# Designing a minibinder for a NIPSNAP family protein

A proline, the second of an adjacent pair in a surface loop, stands out in the binding site of this target, a NIPSNAP family protein from Actinomycetes. All structures and outcomes here are computed predictions, untested by experiment.

Target sequence: MIVELRRYTLRPGRRDELIDLFDREFVDSQEQVGMSVLGRFRDLDRPDMFVWLRGFPDMALRGRALREFYSGPVWKEHGPAANATMLDSDDVLLLRAVVPPPAWPAATLTATIWYRDRPFDAAFTAWFTAQDSGALAVLTTEYAENNFPPLPVREGEHAFVWFTAATPRLTPPDHFEIVKTEQLRLSR

Starting binder, 67 residues: SLSMSEAELRERWKRMSFEELLEEAFELWEASRGGDGEASAEYFDFMFFLTKEERAEFRRRRAERRR

Co-folded model of the target and the binder:
């Protein structure tokens, strides 16, 4: 499973406008072409940030489904209104599922993003799996080339993303060399 | 109405300099934000046409203009 973690910076006061439009027009229409809307969230610490997850079975379907949706009638009609709410929609991590996103069991989630200067490997995954992390989903960088160039993805980074209902207290041992951590407090 | 075909547009774009391509990218991007669905489709076709390096430079300059 391929998963995009998408973070949009919106014009002040326009986040609920985008969410209402998204829920009406972009959920079912994206799923009709074979994409999955795996979650849509408000960032609790950044009132102008919208965070959402888009899923695909594989990279081949990602390329075809994105072309079909963005050339389709729903995007032609409603895309301009969505774009008008956005200051920046280019912050995208292209990921693959280690543990796929579930039906979310809580109204509030924490997403934790760990970064390294080299790939997260089997030793790291084995260490993480042995922990009592409370992880609901686990995603890591997909290294395939972006096959829909009109929408960028971040490149040259190594990310490990995991979701919990509670605030996590897990710190990797120093030898794994985590260089950066982000945490997103998210509301459904 | 017979506007330029996709093939004719691609031939026109192939003859443009790097700076002309970036100027075209900004014009199409701004038009796509203006509520015209056909402008959105043309912007996507153009972004597919550009090289990775040209897209990266366009996005870098676009971010600078927002400051």
């Amino acid at each position: 499973m391929i998963v995009e973690l998408r973070r949009y910076t919106l014009r002040p006061g326009r986040r609920d406008e985008l969410i209402d439009l998204f829920d009406r027009e972009f959920v079912d229409s994206q799923e009709q072409v074979g994409m999955s809307v795996l979650g849509r969230f408000r960032d609790l610490d950044r009132p102008d940030m919208f965070v959402w997850l888009r899923g695909f079975p594989d990279m081949a379907l990602r390329g075809r489904a994105l072309r079909e949706f963005y050339s389709g009638p729903v995007w032609k009609e409603h895309g301009p209104a969505a774009n008008a709410t956005m200051l920046d929609s280019d912050d995208v991590l292209l990921l693959r599922a280690v543990v796929p996103p579930p039906a979310w069991p809580a109204a509030t989630l924490t997403a934790t993003i760990w970064y390294r200067d080299r790939p997260f490997d089997a030793a790291f995954t084995a260490w993480f799996t042995a922990q009592d992390s409370g992880a609901l989903a686990v995603l890591t960088t997909e290294y395939a080339e972006n096959n829909f160039p009109p929408l960028p993805v971040r490149e040259g980074e190594h990310a490990f993303v995991w979701f919990t209902a509670a605030t996590p207290r897990l710190t990797p041992p120093d030898h794994f060399e985590i260089v950066k951590t982000e945490q997103l407090r998210l509301s459904r | 109405s017979l506007s330029m075909s996709e093939a004719e547009l691609r031939e026109r774009w192939k003859r443009m300099s790097f700076e002309e391509l970036l100027e075209e990218a900004f014009e199409l991007w701004e038009a796509s934000r203006g509520g015209d669905g056909e402008a959105s489709a043309e912007y996507f076709d153009f972004m597919f046409f550009l090289t990775k390096e040209e897209r990266a430079e366009f996005r870098r300059r676009r971010a600078e203009r927002r400051r």

That proline is target P150, and F44, M47 and F48 of binder helix 3 gather around it. F44 also meets target Y70 and F148, while F48 meets target R67, F148 and P149. Binder helix 4 adds a row of basic side chains. Each mutant is made from, and compared with, the best design so far, called the incumbent.

## The proline loop and the neighbouring helices

Q: What consequence does R59Y have for the binder's predicted binding to the target?

A: It becomes much stronger, and this mutant is the new incumbent. On helix 4, the arginine hydrogen-bonds to the backbone of target P149 and P150 and rests against P152. Tyrosine keeps the P149 bond and the P152 contact, while binder Y43, F44 and M47 gain contact with target P150, S71 and P149, respectively. The benefit may therefore lie partly in how helix 3 settles.

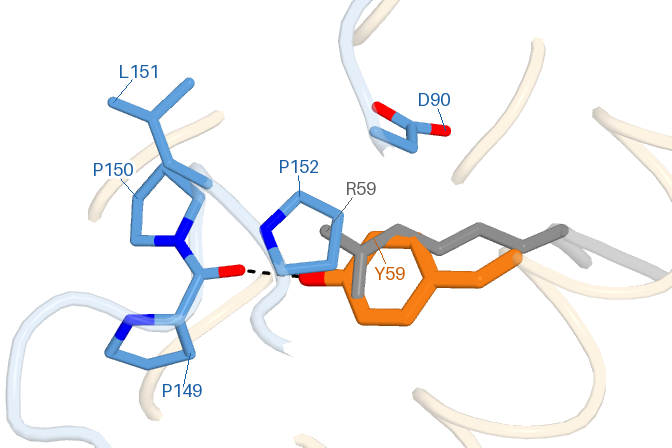
R59Y beside target P149, P150 and P152, with the old side chain gray, the new one orange and target residues blue. Here and below, any dashes link polar atoms that lie close in one sampled model; the text counts only contacts that most of the models share.

Q: What is the verdict on S32L, S40D and R67Q together?

A: Beneficial, by prediction, and all three carry forward. On helix 3, S40 has no lasting partner, whereas D40 hydrogen-bonds to target W75 and N83, whose side chains offer donors suited to a carboxylate. Binder L32 only grazes N83, and Q67 stays free. Binder R33 loses its hold on N83, and Y43 eases away from target P150. D40 is the likeliest contributor, though this mutant does not isolate it.

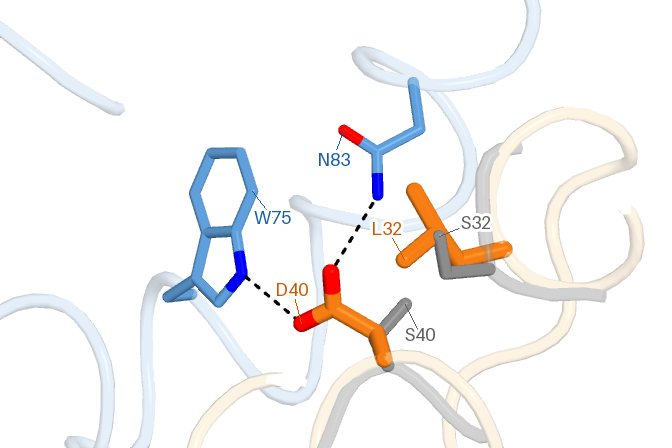
S40D and S32L near target W75 and N83, with the old binder laid onto the new pose.

Q: In which direction, if any, does F44I move binding?

A: There is no clear predicted change, so the incumbent stays. Isoleucine keeps the contacts with target Y70 and P150 but gives up F148, suggesting that an aromatic ring is dispensable here.

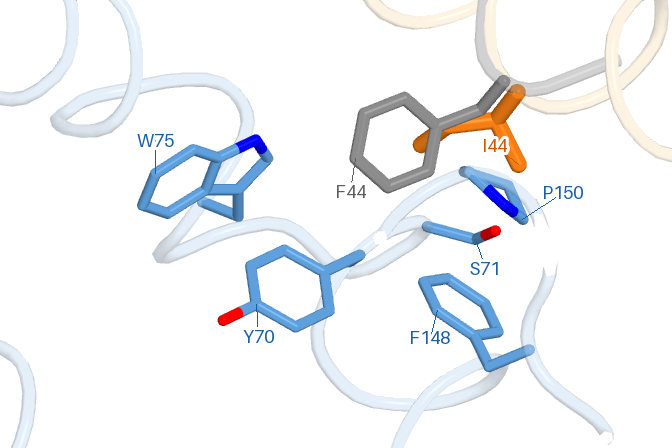
F44I among target Y70, F148 and P150.

## The edges of the interface

Q: Would you expect G35Y to bind more tightly or more loosely than the incumbent?

A: Far more loosely, in the prediction. G35, in the binder loop between helices 2 and 3, just brushes target P80. Tyrosine lies against P80 and A84, but binder D40 loses its bond to target N83. The added bulk may disturb a turn that depends on glycine's flexibility.

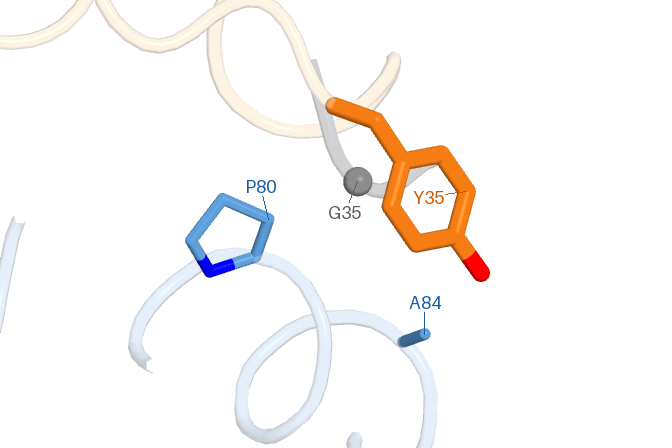
G35Y beside target P80 and A84.

Q: What does K52Y do to binding?

A: Predicted binding becomes much weaker. On helix 4, lysine has only glancing contact with target E145, and tyrosine skims E145 and E155. These contacts explain little, although losing a positive charge near glutamates could be costly.

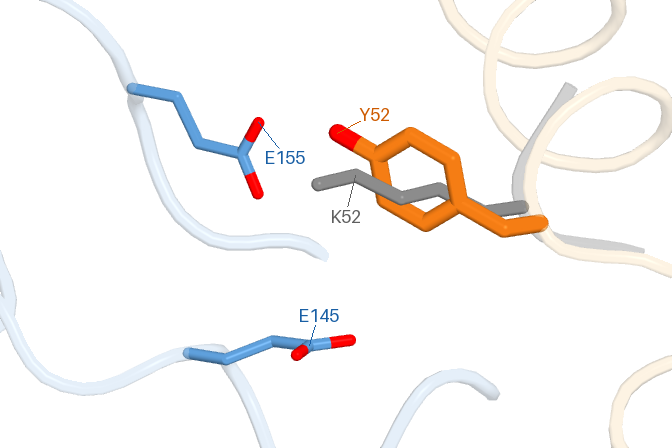
K52Y near target E145 and E155.

Q: The verdict on R33F?

A: Detrimental, as computed. On helix 2, arginine hydrogen-bonds to the backbone of target L87, despite lying near the positive target R11. Phenylalanine removes that repulsion and leans on target M86, but cannot make the bond, which appears to be worth more.

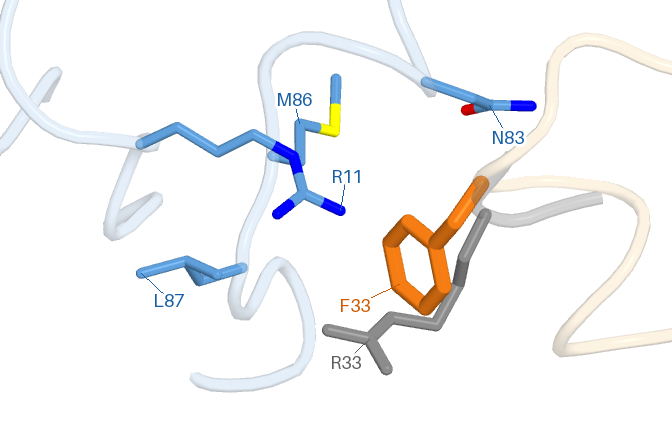
R33F with target R11, M86 and L87.

Q: Which way does binding go with L32M, G35V and Y43N?

A: Steeply downward, in the model. Binder M32 still grazes target N83, but V35 and N43 lose the light contacts with target P80 and P150. The binder shifts, parting its D40 from target W75 and N83 and its F48 from target R67. New contacts, including a salt bridge from binder D45 to target R67, apparently do not compensate. No single mutation can be blamed.

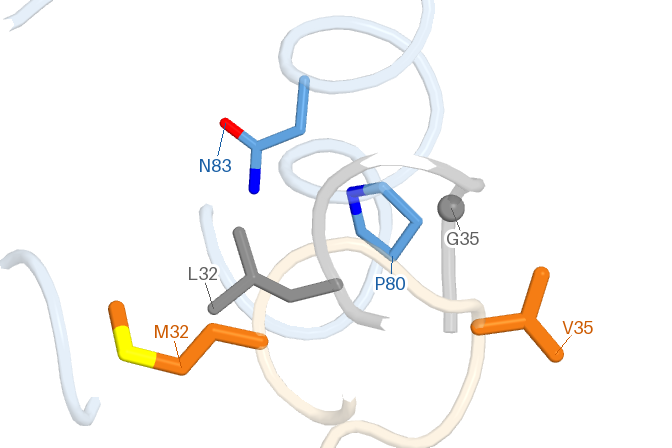
L32M and G35V near target P80 and N83.

## Across the binding face

Q: Does a mutant with G35E, F44V and F48L hold the target more tightly or more loosely?

A: Much more loosely, by prediction. Binder E35 finds no stable partner. Of the target residues that the phenylalanines reach, V44 retains only P150, and L48 only P149. The binder moves, and its D40 loses the bonds to target W75 and N83. Shrinking both central side chains may unseat it, though the loop mutation could also contribute.

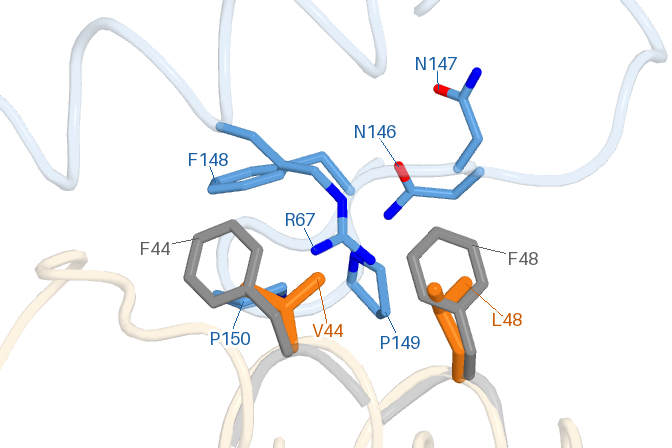
F48L and F44V near target R67, F148, P149 and P150, with the old binder laid onto the new pose.

Q: What follows from combining R33Q, Y43W and K52Q?

A: Predicted binding is far weaker. In the incumbent, these positions bond to the backbone of target L87 and lightly touch P150 and E145, respectively. The mutant cannot be placed reliably on the target, so there are no new contacts to explain the result.

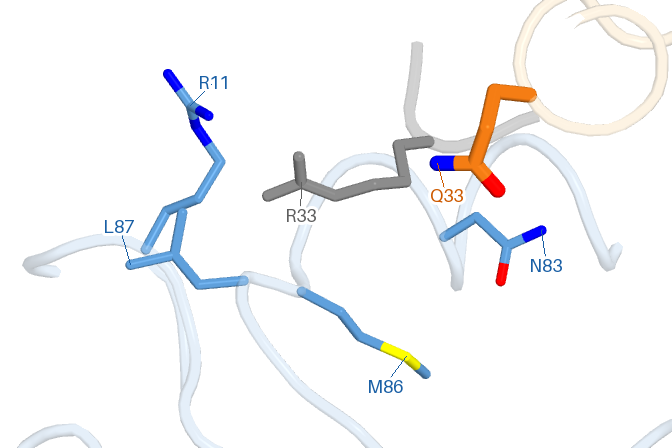
R33Q with target R11, N83, M86 and L87.

Q: How should we judge G35H, G37V and R62K together?

A: Strongly detrimental, as modelled. Both binder glycines sit at the fringe of target P80. H35 now presses against target A84 and V37 against P80, while K62 preserves the salt bridge to target D90. The contacts show no obvious defect, but replacing the glycines may strain the turn into helix 3.

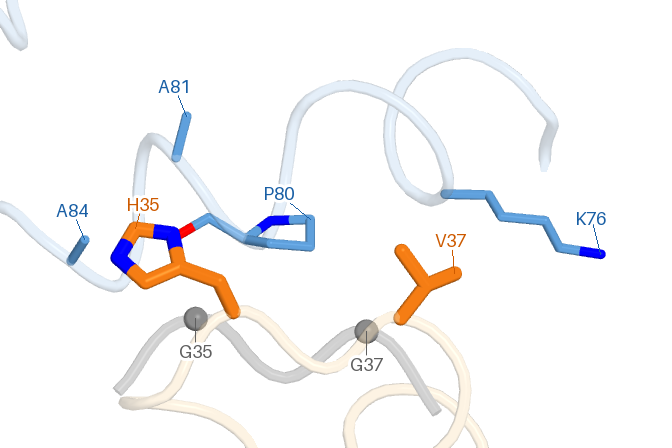
G35H and G37V beside target P80 and A84.

## Along binder helices 3 and 4

Q: In which direction does D40L take binding?

A: Sharply downward, by prediction. Leucine rests against target W75 but cannot form aspartate's hydrogen bonds to W75 and N83. Because this mutation comes alone, it is good evidence that this patch favors a polar partner over a greasy one.

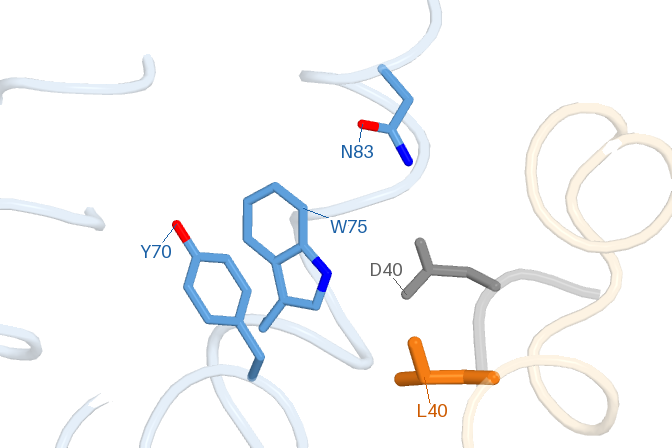
D40L among target Y70, W75 and N83.

Q: Is Y59N a tighter or a looser binder than the incumbent?

A: Neither: it is predicted to bind about as well, and Y59 stays. Asparagine loses the backbone bond to target P149 and scarcely reaches P152. The earlier gain from R59Y may thus owe more to removing arginine than to adding a ring.

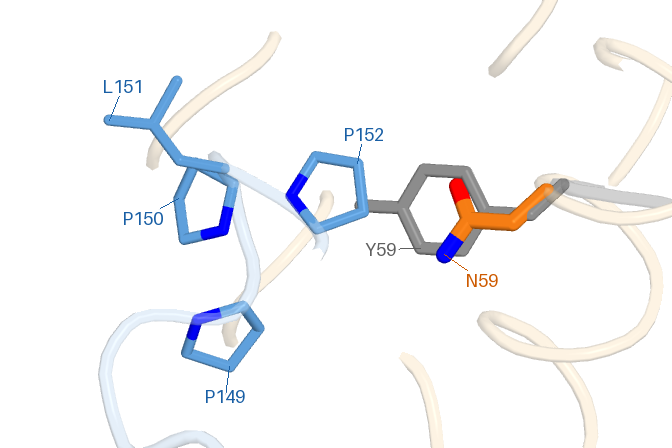
Y59N beside target P149 and P152.

Q: What effect does G37D have?

A: Modelled binding becomes weaker. Aspartate makes fuller contact with target P80 than glycine does, but a proline ring offers its charge no partner. Crowding, or the cost of shedding water, could explain the loss.

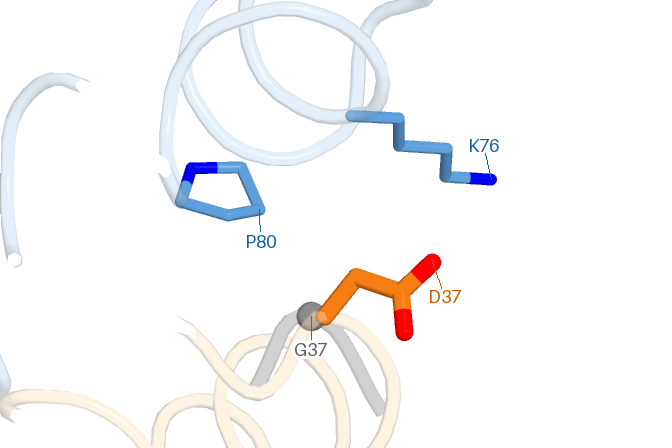
G37D near target K76 and P80.

Q: What is the verdict on M47E?

A: Highly detrimental, in the prediction. Methionine lies against target P150, whereas the glutamate mutant has no dependable bound arrangement. A plausible reason is that a charge is hard to bury against this nonpolar loop.

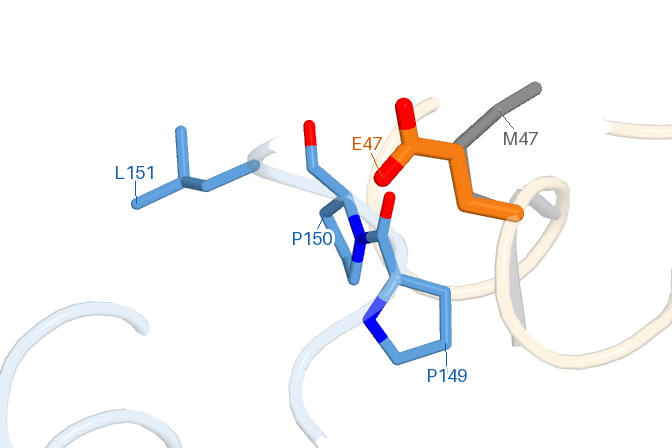
M47E near target P149, P150 and L151, with the mutant laid onto the earlier design's pose.

Q: Which way does binding move with D40S, R62K and R66N?

A: Far downward, as computed. Binder S40 merely brushes target W75, without aspartate's hydrogen bonds. K62 keeps the bridge to target D90, but N66 trades arginine's salt bridges with target D88 and D90 for faint contact with L87 and D88. Either polar loss could matter, and their effects cannot be separated.

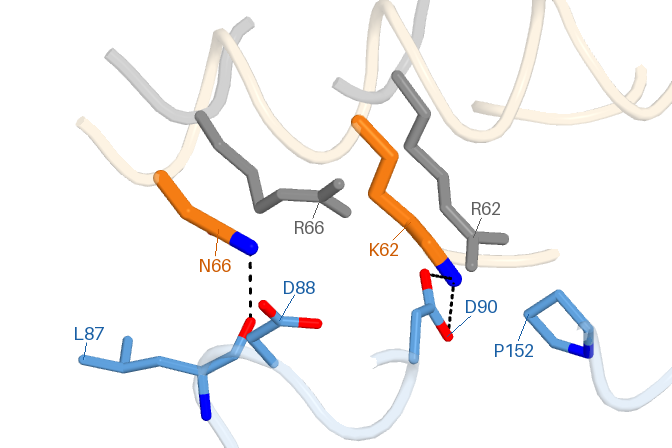
R66N and R62K beside target L87, D88 and D90.

Q: Would F44Q bind more tightly or more loosely than the incumbent?

A: More tightly, by prediction, and it becomes the incumbent. Glutamine gives up target F148 but stays against Y70 and P150 and adds a hydrogen bond to the Y70 backbone. Binder M47 also gains contact with target P149. Since isoleucine makes similar nonpolar contacts without benefit, the amide's bond is a likely source of the gain.

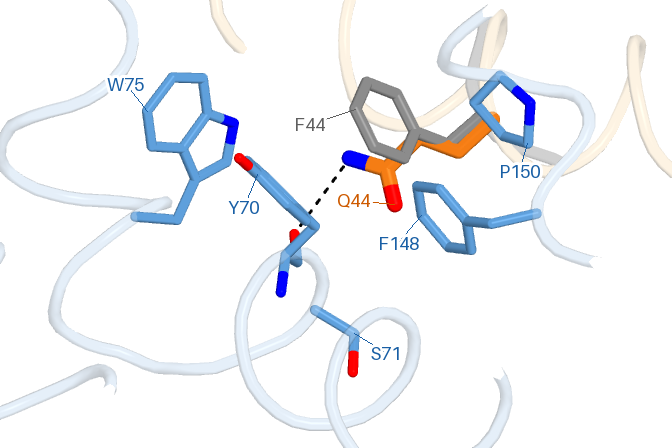
F44Q among target Y70, F148 and P150.

Q: What consequence do L32S, M47L and Y59W have together?

A: Predicted binding becomes weaker. Binder S32 grazes target N83 as leucine does. L47 keeps target P150 but loses P149, and W59 keeps target P152 but loses the P149 backbone bond. Binder R33 moves away from target R11 and onto N83, while D40 loses its bond to N83. Several modest losses may be adding up.

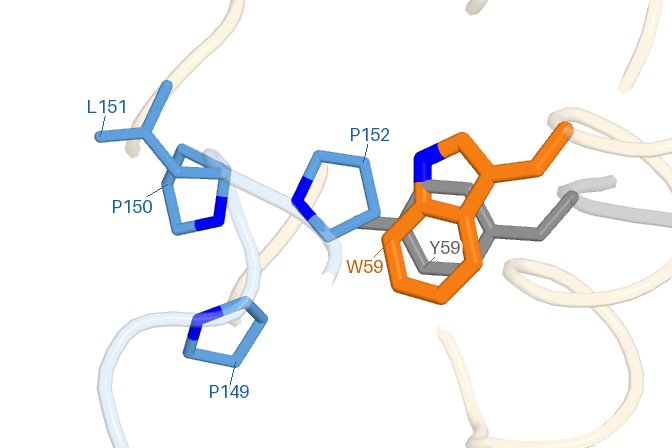
Y59W beside target P149, P150 and P152.

Q: And the verdict on G37V, R55I and R62F?

A: Severely detrimental, as modelled. In the incumbent, G37 skims target P80, R55 rests on target P149, and R62 pairs with target D90. Phenylalanine cannot make that salt bridge, but the mutant's placement is too uncertain for contacts to identify a cause.

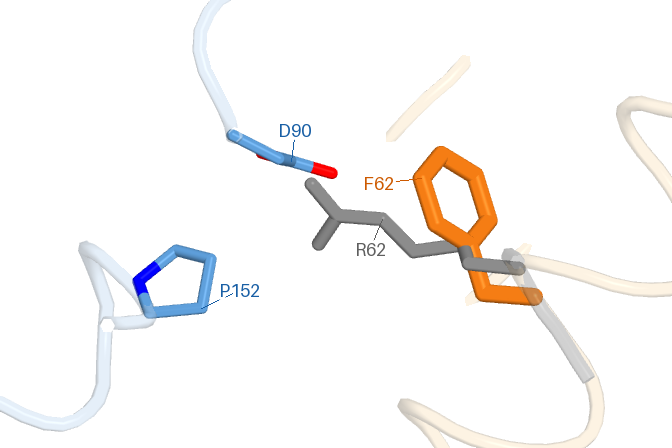
R62F near target D90 and P152, with the mutant laid onto the earlier design's pose.

## The interface as a whole

The best design carries S32L, S40D, F44Q, R59Y and R67Q, and is predicted to bind far better than the starting binder.

Final sequence: SLSMSEAELRERWKRMSFEELLEEAFELWEALRGGDGEADAEYQDFMFFLTKEERAEFYRRRAERRQ

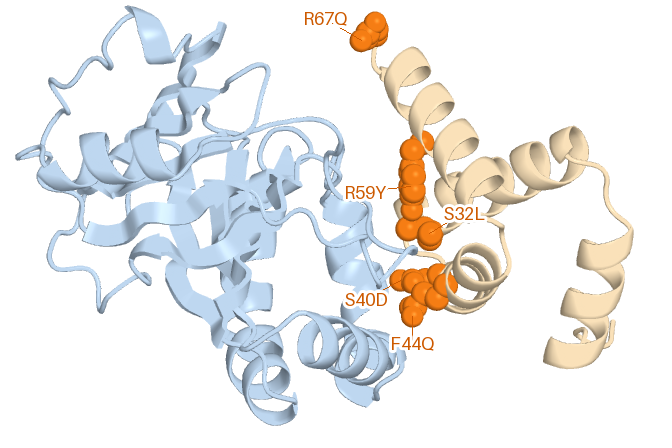
The final complex, with the target pale blue, the binder pale orange and side chains that differ from the start as orange spheres.

The predictions favor a nonpolar centre with well-placed polar groups around it. Binder M47 and F48 cover target P149 and P150, with binder R55 alongside. Position 44 does best with glutamine, which both lies against target Y70 and bonds to its backbone. Position 40 favors aspartate as an acceptor for target W75 and N83. At position 59, tyrosine and asparagine serve about equally.

Toward the edges, the favored design keeps binder R33 for the backbone of target L87, K52 near target E145, and R62 and R66 facing the acidic patch of target D88 and D90, although those last two binder positions are changed only in combinations.

The predictions argue against a negative charge at binder position 47, against leucine at 40, and against aromatic replacements for R33 or K52. They also favor leaving binder G35 and G37 as glycine: every mutant with a larger residue at either position fares worse, even when it touches more of the target.